The starting design is a 118-residue nanobody that lies across a mostly helical face of mouse 5-formyltetrahydrofolate cyclo-ligase.

Target sequence: AAVTVNSAKRGLRAELKQRLRALSAEERLRQSLLLTQKVIAHNQYQNSKRISIFLSMQDEVETEVIIKDIFKQGKICFIPRYQFQSNHMDMVRLTSSEEIALLPKTSWNIHQPGEGDVREEALSTGGLDLIFLPGLGFDKDGNRLGRGKGYYDTYLKRCVQHQEVKPYTMALAFKEQICPQIPVDEHDMKVDEVLYEDSPAS

Starting nanobody: EVQLVESGGGLVQPGGSLTLSCAASGFPFGGYIMAWYRQAPGKKRELVAGVLNDPLALYMDSVKGRFTISRDNAKNSVYLQMNSLRAEDTAVYYCAALNIETGSLLYWGQGTLVTVSS

Every structure here is computed, and each effect on binding reflects a prediction model's judgment of the interface rather than a measurement. Numbering runs sequentially along each chain, with no antibody scheme, and mutations are always in the binder.

The binder's CDR2 supplies much of the nonpolar contact: L52 rests on target T36 and Q37, L56 on target V65 and D69, and L58 on target L29, S32, L33 and V65. Framework L47 covers target E26, L29 and R30. In CDR3, I100 meets target Q37, while T102 and G103 make backbone hydrogen bonds to target R30. This design is the first reference, which a candidate replaces only by doing better.

The first candidate makes V51->F in CDR2, and predicted binding is weaker. The valine only grazes target L33, and the phenylalanine finds no steady partner. Binder I33 gains contact with target L33 and Q37, so the contacts alone don't explain the loss.

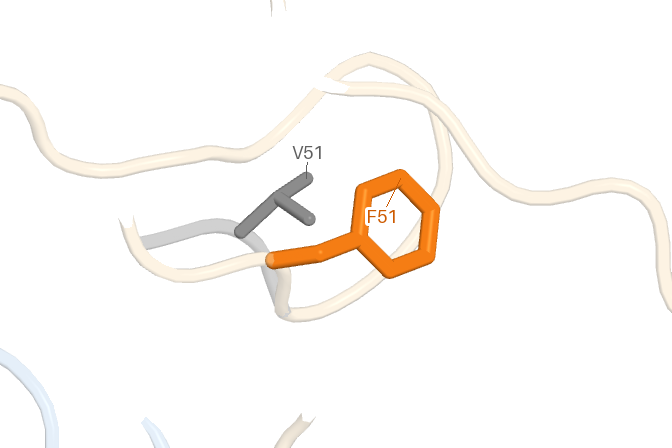
V51->F is shown with the old side chain gray and the new one orange, without target residues, which are blue wherever drawn. Dashes in these pictures mark polar contacts in a single prediction; the discussion ignores those that don't recur across predictions.

With G103->F in CDR3, predicted binding is essentially unchanged. The glycine's backbone hydrogen bond to target R30 gives way to contact with target E27 and K175. The pose shifts, and binder L52 and L56 lose target T36 and V65 respectively, so gains and losses may cancel.

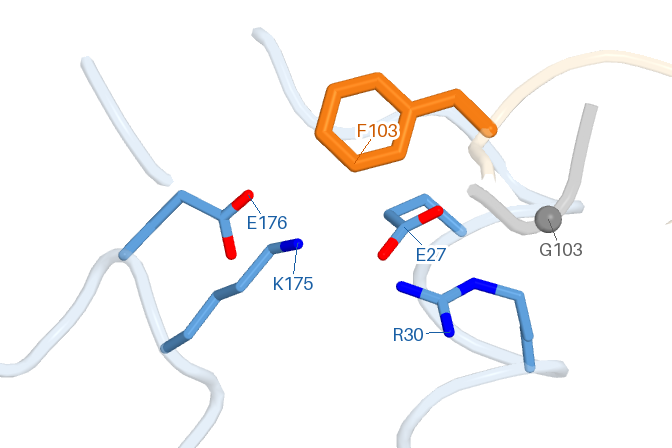
G103->F appears near target E27, R30, K175 and E176, with the old binder laid onto the new pose.

Combining I33->V in CDR1, L56->F in CDR2 and T102->E in CDR3 has a neutral predicted effect. V33 settles against target L33 and Q37, where isoleucine made little contact, and F56 extends to target K68 and K72. However, binder positions 102 and 103 lose their hydrogen bonds to target R30, perhaps offsetting the added packing.

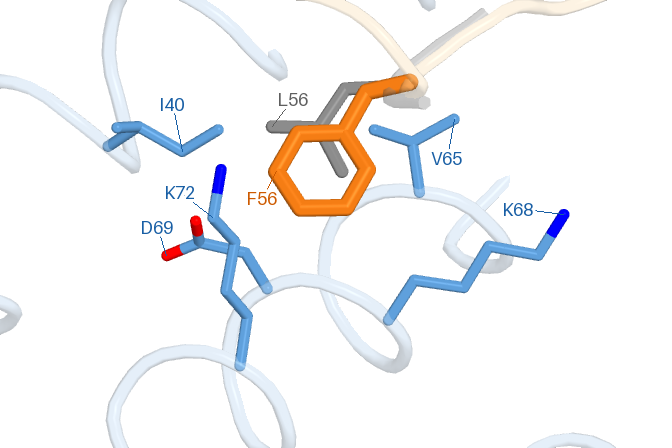
L56->F is drawn among target I40, V65, K68, D69 and K72.

G50->L in CDR2 improves predicted binding. Glycine scarcely reaches target L33, whereas leucine lies against both L29 and L33, plausibly burying more of this greasy helix surface. Framework M60 also comes to rest on target A25, E26 and L29. This candidate becomes the reference.

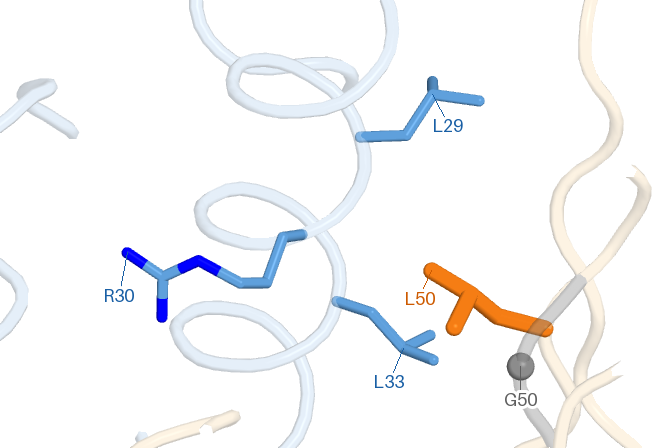
G50->L is shown beside target L29, R30 and L33.

The CDR2 pair L50->D and L52->H is computed to be strongly unfavorable. The leucines had covered target L29, L33 and Q37, and now the binder cannot be placed with confidence. Putting charged or polar groups against nonpolar surface is a likely cost, though neither mutation is tested alone.

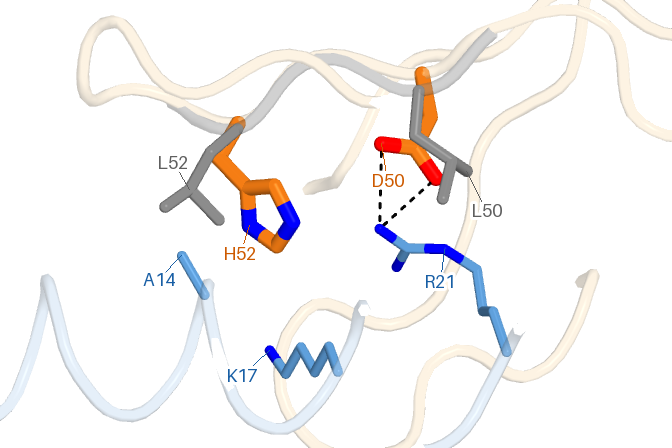
L50->D and L52->H appear with target A14, K17 and R21, with the old binder laid onto the new pose.

Pairing D54->N with L56->F in CDR2 reduces predicted binding. Position 54 only brushes target K72 either way, and F56 adds target I40 to the leucine's V65 and D69 contacts. Losses elsewhere may matter more: binder L47, M60 and I100 part from target L29, E26 and Q37, respectively.

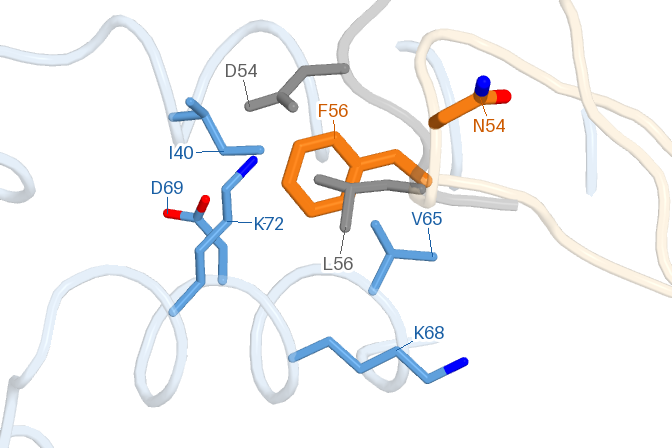
D54->N and L56->F are drawn with target I40, V65, K68, D69 and K72.

A candidate carrying I33->V, L50->G and L52->V is superior by the score and becomes the reference. V33 engages target L33 and Q37, V52 trades target L33 for T36 while keeping Q37, and G50 gives up the leucine's packing. Binder L47 regains target R30, and binder L98 reaches target L34.

Because position 50 is glycine again, only the two valines distinguish this design from the start, and they share the credit for that gain. Their shorter side chains may let the binder sit more snugly on the helix.

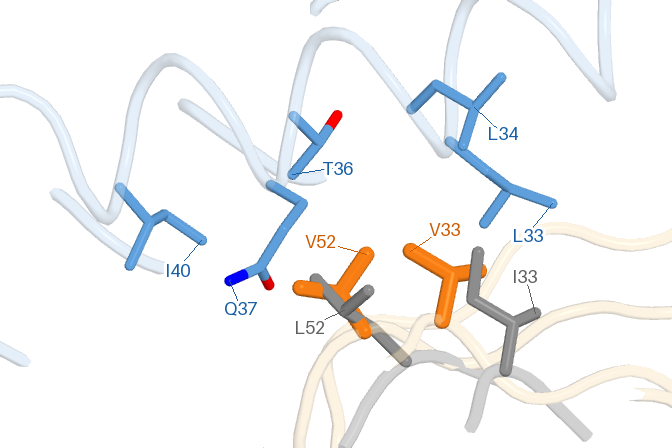
I33->V and L52->V are shown with target L33, L34, T36, Q37 and I40.

With L58->M in CDR2 and I100->V in CDR3, predicted binding is slightly stronger. The flexible methionine keeps the leucine's target partners, L29, S32, L33, E62 and V65. V100 touches target L34 and K38 as well as Q37, while binder G103 loses its bond to target R30. The broader contact at position 100 could explain the small gain, but the mutations aren't separated. Both carry forward into the reference.

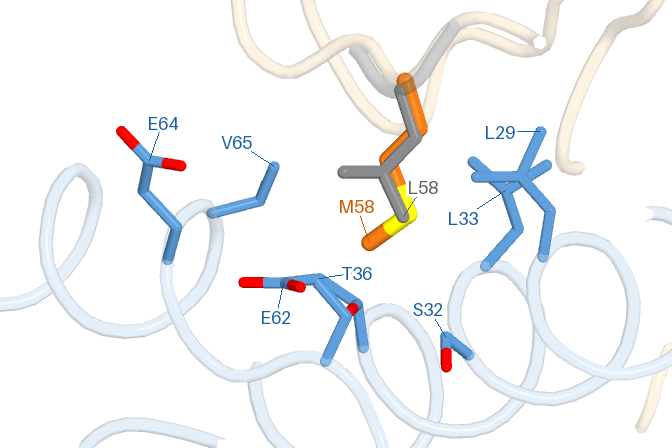
L58->M sits among target L29, S32, L33, E62 and V65.

N53->V in CDR2 and E101->Y in CDR3 leave predicted binding about where it was. Neither residue at position 53 holds a steady contact. The tyrosine leans on target A201, which glutamate hardly reached, but binder L98 and V100 both lose target L34, possibly an even trade.

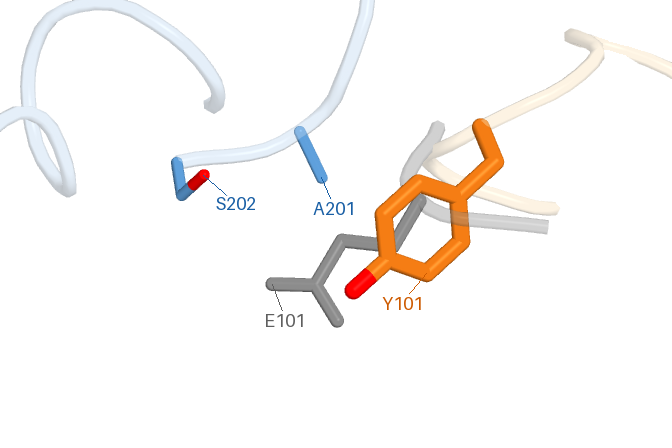
E101->Y is shown next to target A201 and S202.

The predicted effect of P55->G, L56->F and E101->Y together is neutral. Glycine drops the proline's faint touch on target K72, F56 picks up that lysine, and Y101 again meets target A201. These additions come with lost contact between binder V52 and target Q37, which may help balance them.

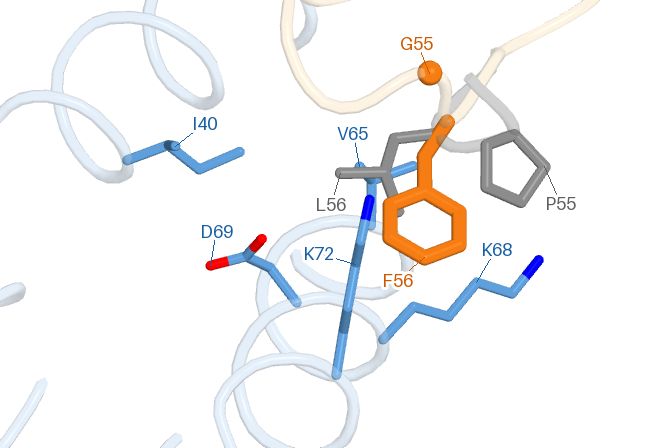
P55->G and L56->F appear beside target I40, V65, K68, D69 and K72.

A candidate with N53->V and L56->F is level with the reference by the score. V53 comes just within reach of target I40, D69 and K72. F56 keeps target V65 and K68 but exchanges D69 for K72, so the larger ring seems mainly to relocate contact.

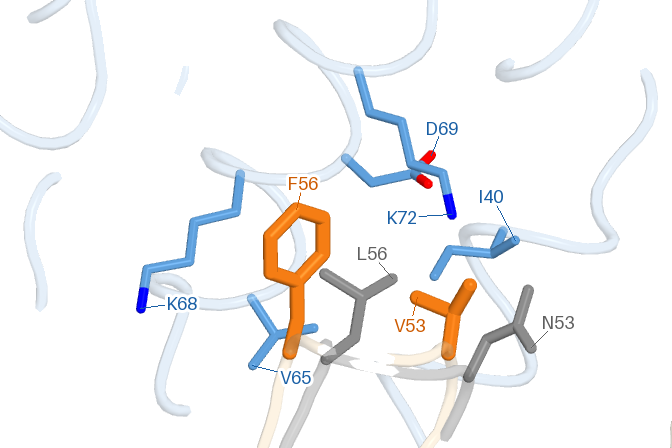
N53->V and L56->F are drawn near target I40, V65, K68, D69 and K72.

G31->L in CDR1, together with D54->N and L56->F, is computed to make little difference. L31 skims target Q37, as glycine did. N54 hydrogen-bonds to target D69 and K72, where aspartate had a backbone bond to K72, and F56 again swaps target D69 for K72. Such polar bonds may earn little because water competes for them.

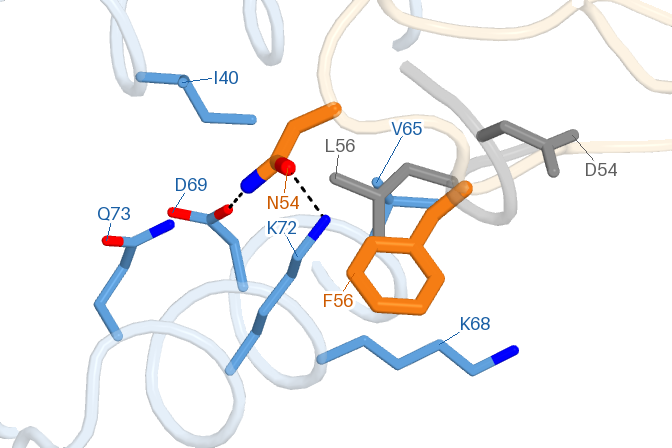
D54->N and L56->F are shown with target residues including V65, K68, D69 and K72.

With D54->S and E101->Y, predicted binding holds steady. Serine keeps the backbone bond to target K72 and adds a hydrogen bond to D69, while tyrosine rests on target A201. Binder V100 loses target L34 as binder V33 gains it, suggesting a reshuffle of similar contacts.

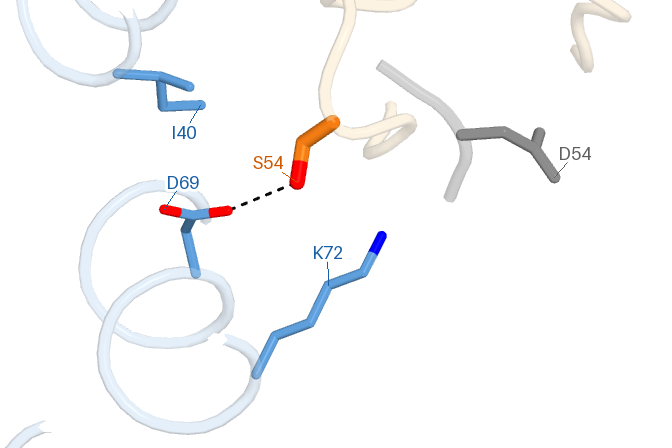
D54->S appears near target I40, D69 and K72, with the old binder laid onto the new pose.

D54->S alone has no appreciable predicted effect. The backbone hydrogen bond to target K72 survives, which suggests that the aspartate's negative charge is dispensable despite the nearby lysine.

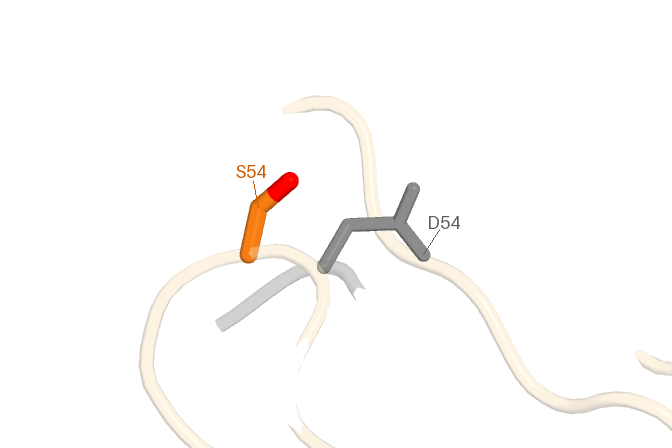
D54->S is shown with no target residue close enough to draw.

For N53->V by itself, predicted binding is unchanged. Asparagine has no steady partner, and valine only grazes target I40 and K72, probably too lightly for its nonpolar surface to count.

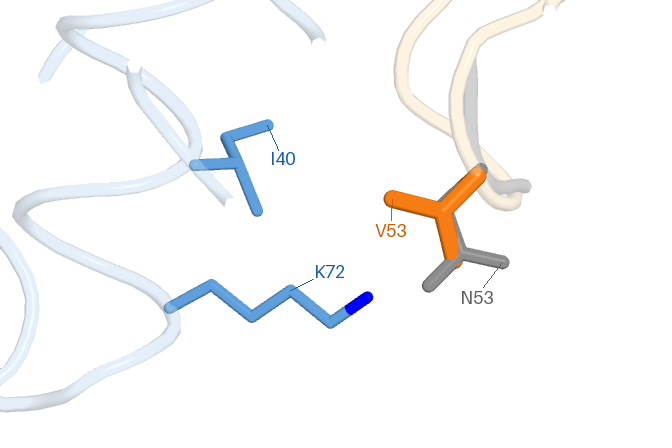
N53->V is drawn beside target I40 and K72.

G30->L in CDR1 is computed to be neutral. Glycine makes no lasting contact and leucine merely brushes target Q37, so this position seems to lie at the margin of the interface.

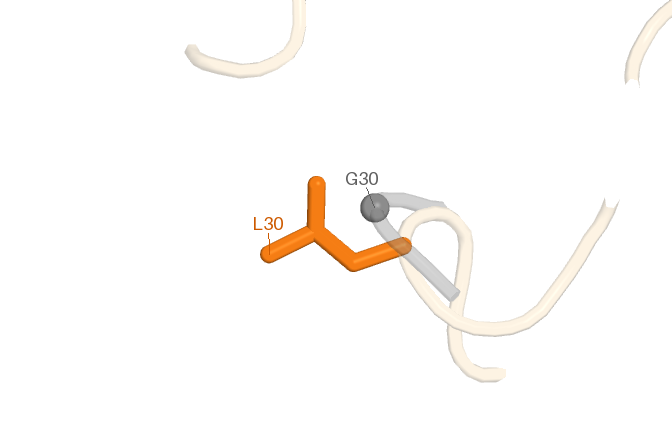
G30->L is shown without any target residue in drawing range.

The best design overall is the reference carrying I33->V, L52->V, L58->M and I100->V. Its predicted binding is far stronger than that of the start, and its interface is modelled with confidence.

Final nanobody: EVQLVESGGGLVQPGGSLTLSCAASGFPFGGYVMAWYRQAPGKKRELVAGVVNDPLAMYMDSVKGRFTISRDNAKNSVYLQMNSLRAEDTAVYYCAALNVETGSLLYWGQGTLVTVSS

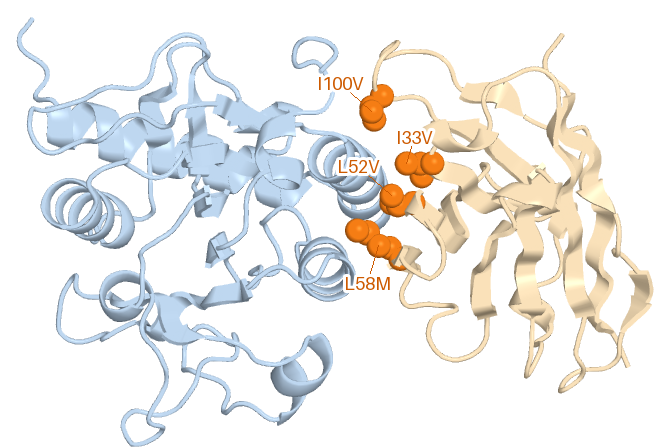
The final complex is shown with the target pale blue, the binder pale orange and the side chains that differ from the start as orange spheres.

The predictions favor a close, nonpolar fit along the target helix running through L29, L33, L34 and Q37. Compact valines at binder positions 33, 52 and 100 suit it, although each was tested alongside other mutations. Longer nonpolar side chains at binder L47, M58, M60 and L98 complete the cover, and L56 suffices for target V65, K68 and D69. Leucine at position 50 helps the starting design but is untested with the valines. Position 54 bonds to target K72 through the backbone and accepts serine as readily as aspartate.

The clearest thing to avoid is placing charged or polar residues at binder positions 50 and 52 together, followed by phenylalanine at 51. Extra bulk around the edges brings no predicted reward: no candidate with binder F56, Y101, F103, L30 or L31 improves on its reference.